Designing a nanobody against ClpS

The site on ClpS, the ATP-dependent Clp protease adaptor from Bacteroidota, poses a mixed chemical problem. Its mostly helical surface sets aromatic and aliphatic side chains among acids, amides and histidines, so a binder has to cover greasy patches without leaving buried polar groups unpaired. All structures and outcomes here are computed, and none has been measured.

The target sequence is: MFIDQKTEGEVREEVISTTKDIKDLILFNDDVHTFDFVIKSLMRICSHSAEQAEQSAYIVHNNGKCTVKHGEVSKIKPMCKALTDQGLTAEVK

The starting nanobody, of 119 residues, is: QVQLVESGGGLVQAGGSLRLSCAASGSISNFFAMGWYRQAPGKQRELVATIFSLGSTIYADSVKGRFTISRDNAKNTVYLQMNSLKPEDTAVYYCRHLDYDRRGNFDYWGQGTQVTVSS

Modelled complex:
């Protein structure tokens, strides 16, 4: 990829991305779903490793909530919807 | 049901070391997490360290670098090696066992073992 092509195309997308808010995806405890269901959902939807998903599920259980992803709102919102479509409780903040 | 037997607490001078043990027995095939919490008089119970079934660990910031949690899978026993002990580590230390399955009882606590660090 030449720098001129990358600069023109990717600068436009990078500028748009850098002007968008960086947000947190927060998963909340529901006391309904098993740890296994939560772990598998985080791995599938948020691209967690198994170890990351275990720790996140533990923190959610103990603290009531856990940030499970940090990034551009345009990428975070679809993850939030996918989690809520699975019956989990999640928010973008 | 799961039963937890803690041992290894006691009195130690600041700078010293102790090793706590927690042996789990009973219906332990679905273990998710085991670990240690502590409670000092007048304070809320707080996490010290947890080890997960896949072997990853988490620690409270106040004990990182001084405490090490480990597990012997064959004995269903977790250990807490406590080095460079400080008076603020004085507390009752509780073992906790969490099952993957949340039906019925899934969150188990030991009776606690006293750790006292004298200055």
């Amino acid at each position: 990829m030449f720098i001129d092509q990358k600069t023109e195309g990717e600068v436009r997308e990078e500028v748009i991305s850098t002007t968008k808010d960086i947000k947190d995806l927060i998963l909340f405890n529901d006391d309904v779903h098993t740890f296994d269901f939560v772990i598998k959902s985080l791995m599938r939807i948020c691209s967690h490793s198994a170890e990351q998903a275990e720790q996140s599920a533990y923190i959610v259980h103990n603290n009531g909530k856990c940030t499970v992803k940090h990034g551009e709102v345009s990428k975070i919102k679809p993850m939030c919807k996918a989690l809520t479509d699975q019956g989990l409780t999640a928010e973008v903040k | 049901q799961v039963q937890l037997v803690e041992s290894g607490g006691g009195l130690v001078q600041a700078g010293g070391s102790l090793r706590l043990s927690c042996a789990a027995s009973g219906s332990i095939s679905n273990f998710f997490a085991m670990g240690w919490y502590r409670q000092a008089p007048g304070k809320q119970r707080e996490l010290v360290a947890t080890i997960f079934s896949l072997g990853s660990t988490i620690y409270a910031d106040s004990v990182k670098g001084r405490f090490t949690i480990s597990r012997d899978n064959a004995k269903n026993t977790v250990y807490l090696q406590m080095n460079s002990l400080k008076p603020e580590d004085t507390a009752v230390y509780y073992c906790r066992h969490l099952d993957y399955d949340r039906r019925g009882n899934f969150d188990y606590w030991g009776q606690g073992t006293q750790v006292t660090v004298s200055s």

Residues are numbered sequentially along each chain, with no antibody numbering scheme. Each design is made from the running best, initially the starting nanobody.

The first design swaps L to Q at position 54 in CDR2 and L to S at position 98 in CDR3, and is predicted to underperform the running best by far. Binder L54 lies against target A50 and E54, and L98 against target Y58 and H61. The variant has no reliable placement on the target. Lost hydrophobic packing is a plausible cause, though the swaps cannot be judged separately.

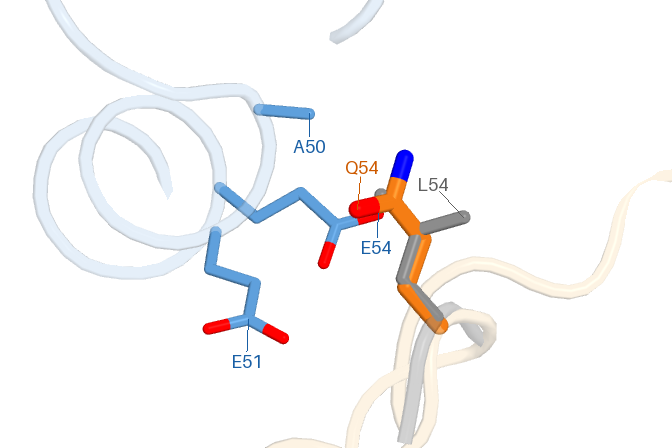
L to Q at position 54, with the old side chain in gray, the new one in orange, and target A50, E51 and E54 in blue. These views use one predicted model apiece and draw its polar contacts as dashes; the text counts only contacts that most of the models share.

Swapping F to H at position 52 and S to V at position 56, both in CDR2, sharply lowers predicted affinity. Binder F52 covers target E54, Q55 and Y58, while S56 meets target E51. The new contacts are uncertain, but a smaller, more polar ring may cover that patch poorly.

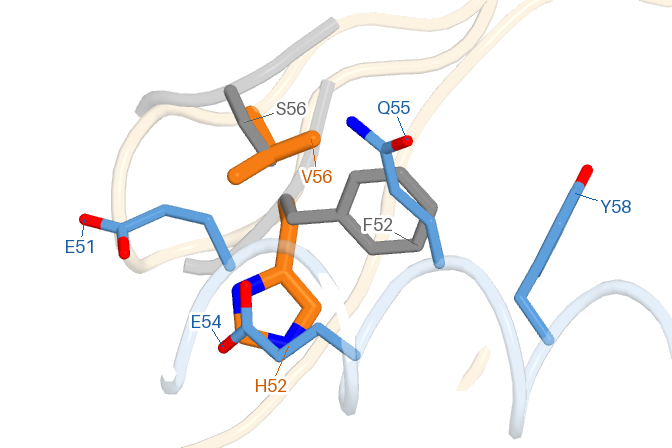
F to H at position 52 and S to V at position 56, overlaid on the earlier pose, with target E51, E54, Q55 and Y58.

The binder is altered by I to T at position 58 in CDR2, and its modelled grip loosens. The isoleucine rests against target Q55 and Y58, and with threonine no dependable binding arrangement emerges. Threonine keeps the branched shape but is smaller and carries a hydroxyl, which suggests that nonpolar bulk matters here.

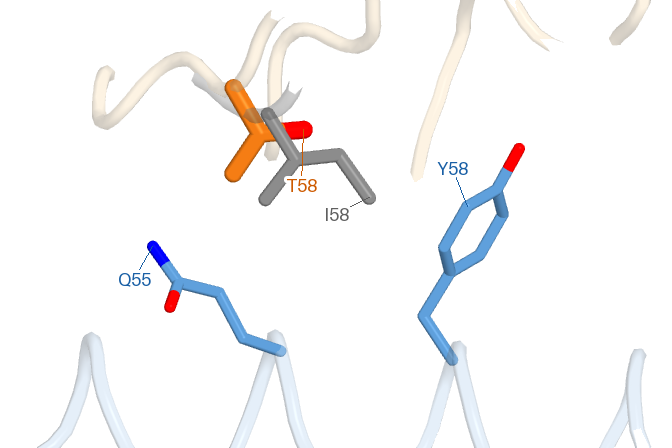
I to T at position 58, beside target Q55 and Y58.

Between the running best and a CDR2 variant with S to D at position 53 and L to F at position 54, the better predicted binder is by far the running best. Binder S53 hydrogen-bonds to target E54, and L54 touches target A50 and E54. The variant cannot be placed reliably. Aspartate might repel the glutamate, or phenylalanine might crowd the helix.

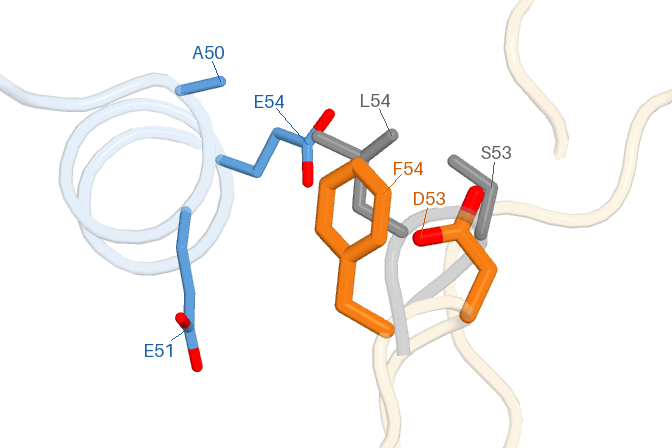
S to D at position 53 and L to F at position 54, near target A50, E51 and E54.

With T to Q at position 50 in CDR2, the design is expected to bind less strongly than the running best. Binder T50 both presses against target Y58 and hydrogen-bonds to it. Glutamine's contacts are unresolved, but its longer side chain may overshoot a partner that threonine reaches neatly.

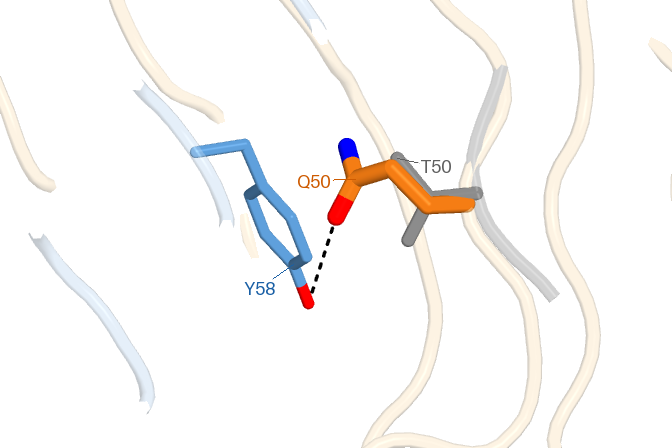
T to Q at position 50, beside target Y58.

A design pairing F to R at position 32 in CDR1 with I to L at position 58 in CDR2 is predicted to underperform the running best. Binder F32 nestles among target F35, I39, E54 and Y58, and I58 meets target Q55 and Y58. No trustworthy complex results. Arginine could be costly among these mostly nonpolar neighbors, although leucine's different branching may also contribute.

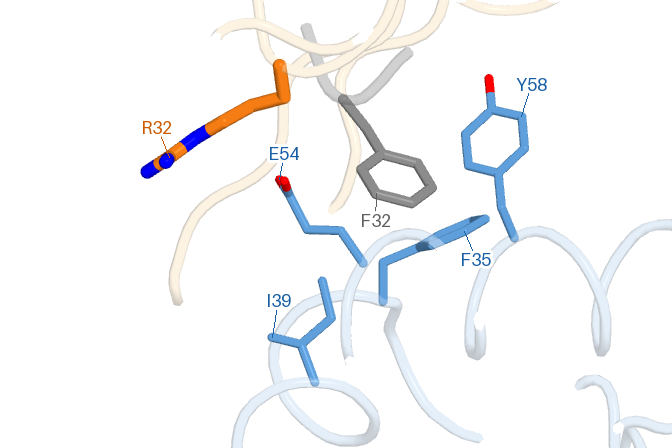
F to R at position 32, among target F35, I39, E54 and Y58.

Swapping Y to L at position 100 in CDR3 raises predicted affinity. The tyrosine lies against target F35 and I39 and hydrogen-bonds to target E54. Leucine instead contacts target F35 and D36, with a backbone-to-backbone hydrogen bond to D36. Elsewhere, binder F32 reaches target A57, L98 reaches target F35, and D107 bonds to target H61. Binder Y37 loses its bond to target N62, and R102 loses its bond to the target H33 backbone and its packing against F35. The benefit may come from this wider resettling as much as from leucine itself. This design becomes the running best.

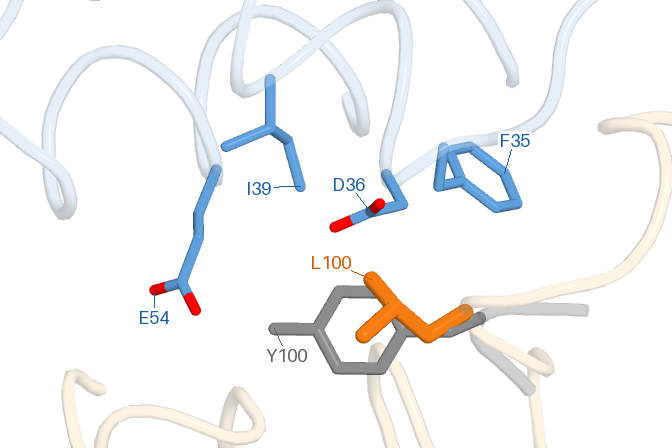
Y to L at position 100, with target F35, D36, I39 and E54.

Altering CDR2 by S to F at position 53 and L to I at position 54 loosens the computed grip. Isoleucine preserves leucine's contacts with target A50 and E54, including a backbone hydrogen bond to E54. Phenylalanine only grazes that glutamate, where serine makes a hydrogen bond. Trading the bond for a largely idle ring may explain the decline, but neither swap is tested alone.

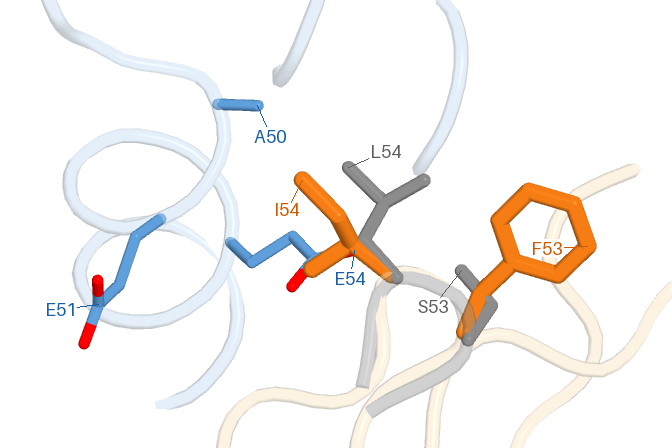
S to F at position 53 and L to I at position 54, near target A50, E51 and E54.

Of the running best and a CDR2 variant with F to Y at position 52 and T to L at position 57, the running best is predicted to bind far better. Binder F52 sits over target E54, Q55 and Y58, whereas T57 only brushes target Q55. The variant's placement is uncertain. There may be no room for tyrosine's hydroxyl, though an effect of the leucine cannot be excluded.

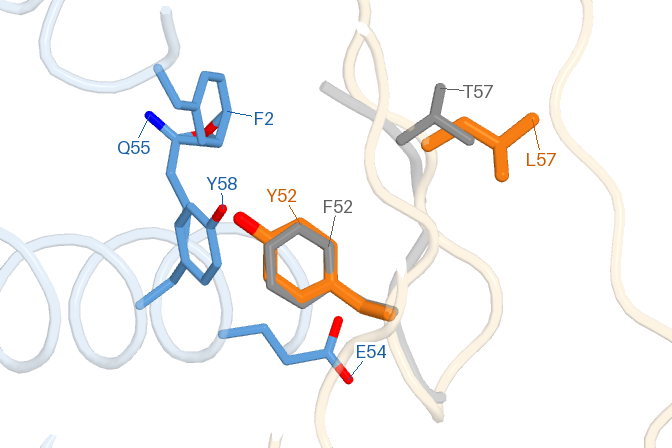
F to Y at position 52 and T to L at position 57, with target F2, E54, Q55 and Y58.

The design carrying F to N at position 52 in CDR2 and R to K at position 103 in CDR3 is expected to bind far less strongly than the running best. It has no convincing docked arrangement. Asparagine removes the ring that covers target E54, Q55 and Y58, while lysine keeps the charge of an arginine that contacts target V32. On chemistry alone, losing the ring looks the more disruptive change.

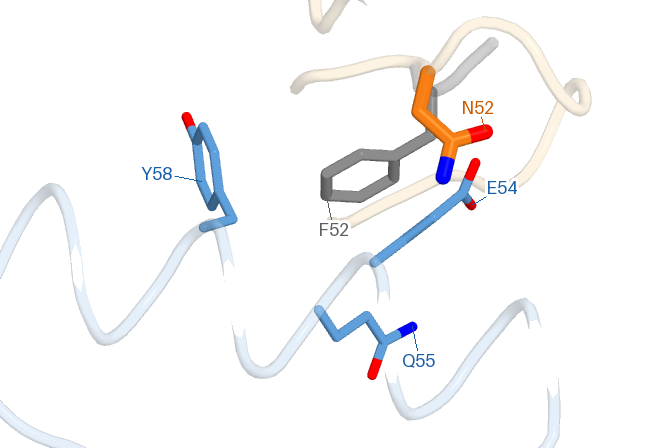
F to N at position 52, overlaid on the earlier pose, with target E54, Q55 and Y58.

The single swap of G to F at position 104 in CDR3 is predicted to underperform the running best. Glycine's backbone hydrogen bond to target H61 survives. The new residue also contacts target N29, D30, F35, V38, A57 and V60, and its backbone bonds to that of target H33. Nearby CDR3 residues gain contacts too, while binder F32 loses target A57 and I58 loses target Q55. The contacts do not readily explain the result, though loop strain is possible when a flexible glycine is replaced.

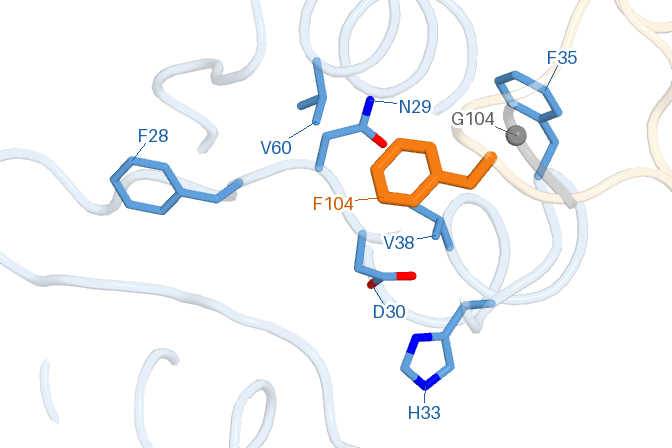
G to F at position 104, among target F28, N29, D30, H33, F35, V38 and V60.

The binder is altered by L to S at position 54 in CDR2 and R to G at position 102 in CDR3, and its predicted grip tightens. Leucine's packing against target A50 and E54, and its backbone bond to E54, give way to a serine hydrogen bond with that glutamate. Binder R102 by now only skims target T34 and F35, and glycine still skims T34. Packing is lost between binder F32 and target A57, A33 and target Y58, and F52 and target Q55. A hydroxyl may suit the acid better, or glycine may relax the loop. Both swaps join L100 in the running best.

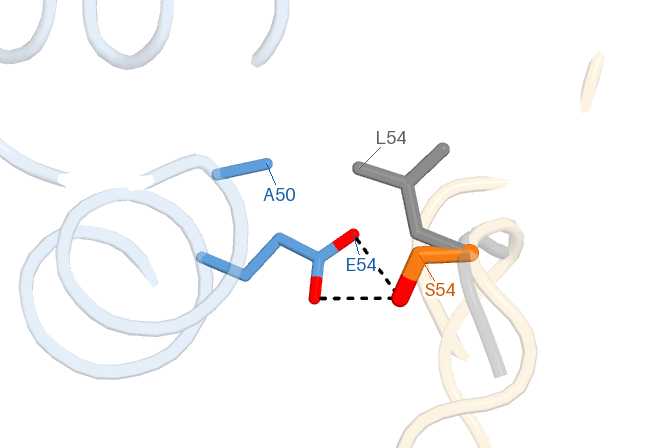
L to S at position 54, beside target A50 and E54.

Between the running best and a variant with S to K at position 53 in CDR2 and L to Y at position 100 in CDR3, the variant is by far the better predicted binder. Lysine, like the serine in this background, hardly meets target E54, though its charge may complement the acidic surroundings. The restored tyrosine gives up leucine's backbone bonds to target F35 and D36 but spreads across T34, F35 and D36. Binder F32 regains target A57, and both S56 and the S54 backbone gain hydrogen bonds to target E54. Since leucine is favored over tyrosine in the starting background, either the preference depends on context or lysine supplies the gain. Both swaps are carried forward.

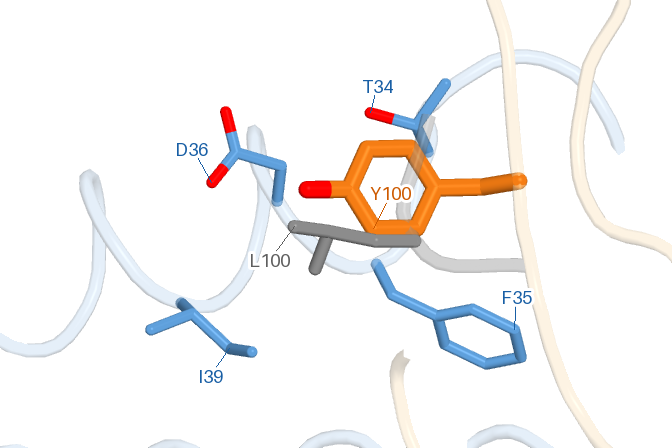
L to Y at position 100, with target T34, F35, D36 and I39.

With L to M at position 98 and Y to A at position 100, both in CDR3, the design is expected to bind far less strongly than the running best. Methionine keeps leucine's contacts with target F35, Y58 and H61. Alanine makes backbone bonds to target F35 and D36 but loses the ring's packing. Binder I58 also loses target Q55, and N105 loses target T34 and its bond to the target H33 backbone. Backbone bonds seem a poor substitute for side-chain coverage, although methionine may carry its own cost.

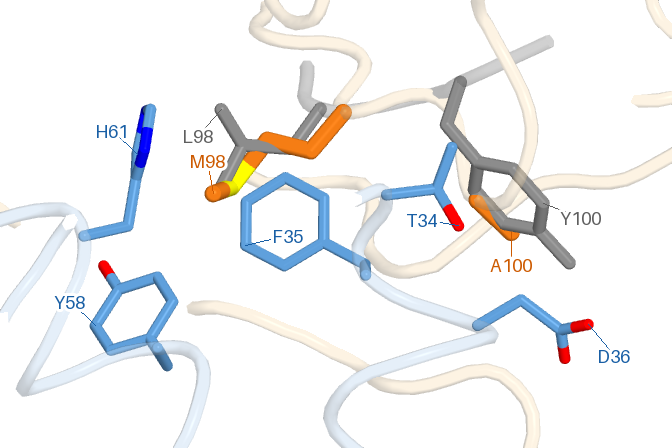
L to M at position 98 and Y to A at position 100, with target T34, F35, D36, Y58 and H61.

A design with R to T at position 96, at the base of CDR3, is predicted to fall far short of the running best. Arginine hydrogen-bonds to target N62, whereas threonine makes no lasting contact, and the binder shifts. Framework L47 now meets target Y58, and Y100 forms backbone bonds with target F35 and D36. However, binder F32 leaves target A57, and S56 and the S54 backbone lose their bonds to target E54. Arginine's long reach appears to help hold the whole interface in register.

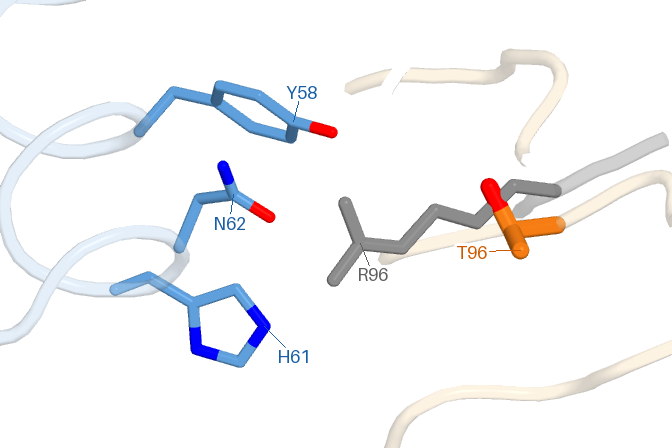
R to T at position 96, near target Y58, H61 and N62.

Swapping F to H at position 32 in CDR1 and F to V at position 52 in CDR2 greatly lowers computed affinity. Binder F32 contacts target F35, I39, E54, A57 and Y58, and F52 contacts target E54, Q55 and Y58. The variant finds no reliable fit, plausibly because the swaps together strip much of the nonpolar cover from target Y58.

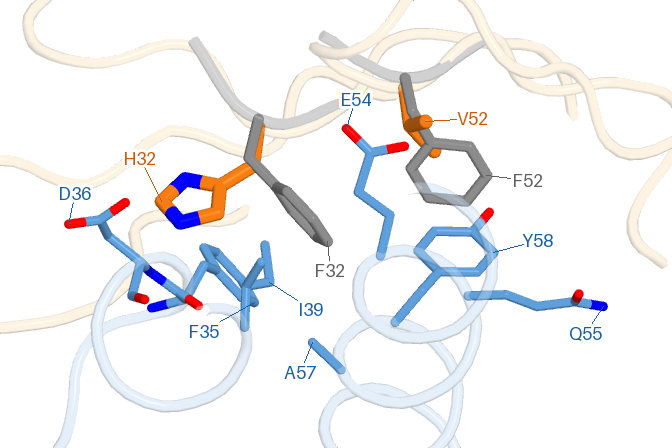
F to H at position 32 and F to V at position 52, with target residues including F35, I39, E54, Q55 and Y58.

Altering the binder by F to W at position 32 in CDR1 and N to G at position 105 in CDR3 greatly loosens its predicted grip. Binder F32 fills the space bordered by target F35, I39, E54, A57 and Y58. Binder N105 hydrogen-bonds to the backbone of target H33 and F35 and leans on T34 and F35. The new contacts cannot be assigned with confidence. Tryptophan may be too large, and glycine has no side chain to make those bonds.

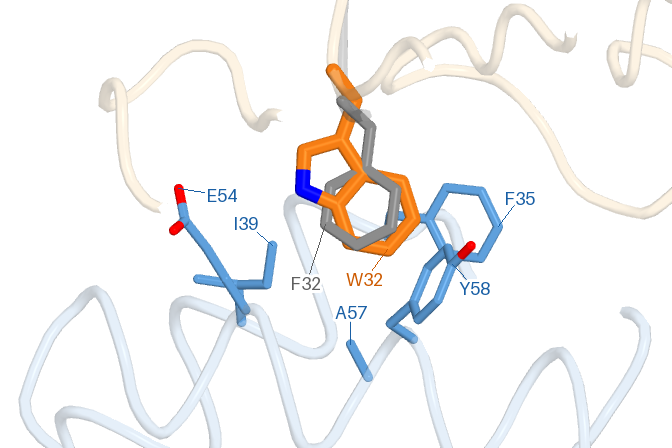
F to W at position 32, among target F35, I39, E54, A57 and Y58.

The best design overall is: QVQLVESGGGLVQAGGSLRLSCAASGSISNFFAMGWYRQAPGKQRELVATIFKSGSTIYADSVKGRFTISRDNAKNTVYLQMNSLKPEDTAVYYCRHLDYDGRGNFDYWGQGTQVTVSS

It differs from the start by S to K at position 53, L to S at position 54 and R to G at position 102, with position 100 back at tyrosine. It is predicted to bind far better than the starting nanobody, and its interface is modelled with confidence.

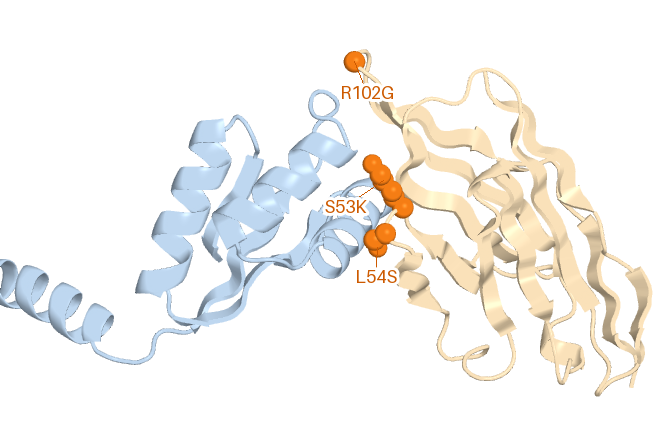
The final complex, with the target in pale blue, the binder in pale orange, and side chains that differ from the start as orange spheres.

The predictions favor a binder that covers target F35 and Y58 with closely fitted, mostly nonpolar side chains: phenylalanine at positions 32 and 52, isoleucine at 58 and leucine at 98. Binder T50 and framework Y37 add hydrogen bonds to target Y58. Position 100 appears to want enough bulk to lie across target F35 and D36, with tyrosine and leucine each appearing in an improved design.

Around that core, the predictions favor polar partners of the right length. Binder S54 and S56 bond to target E54, R96 reaches target N62, D107 meets target H61, and N105 holds the backbone of target H33 and F35. Binder K53, S54 and G102 are worth keeping, though each arrives alongside another swap and has no separate evidence.

Single swaps argue against a short side chain at binder position 96, a smaller polar one at 58, a longer one at 50 and a bulky ring at 104, however much extra surface it touches. Paired swaps also counsel against disturbing binder F32 or F52, since every design that changes either is predicted to bind less well, even when the replacement is another aromatic.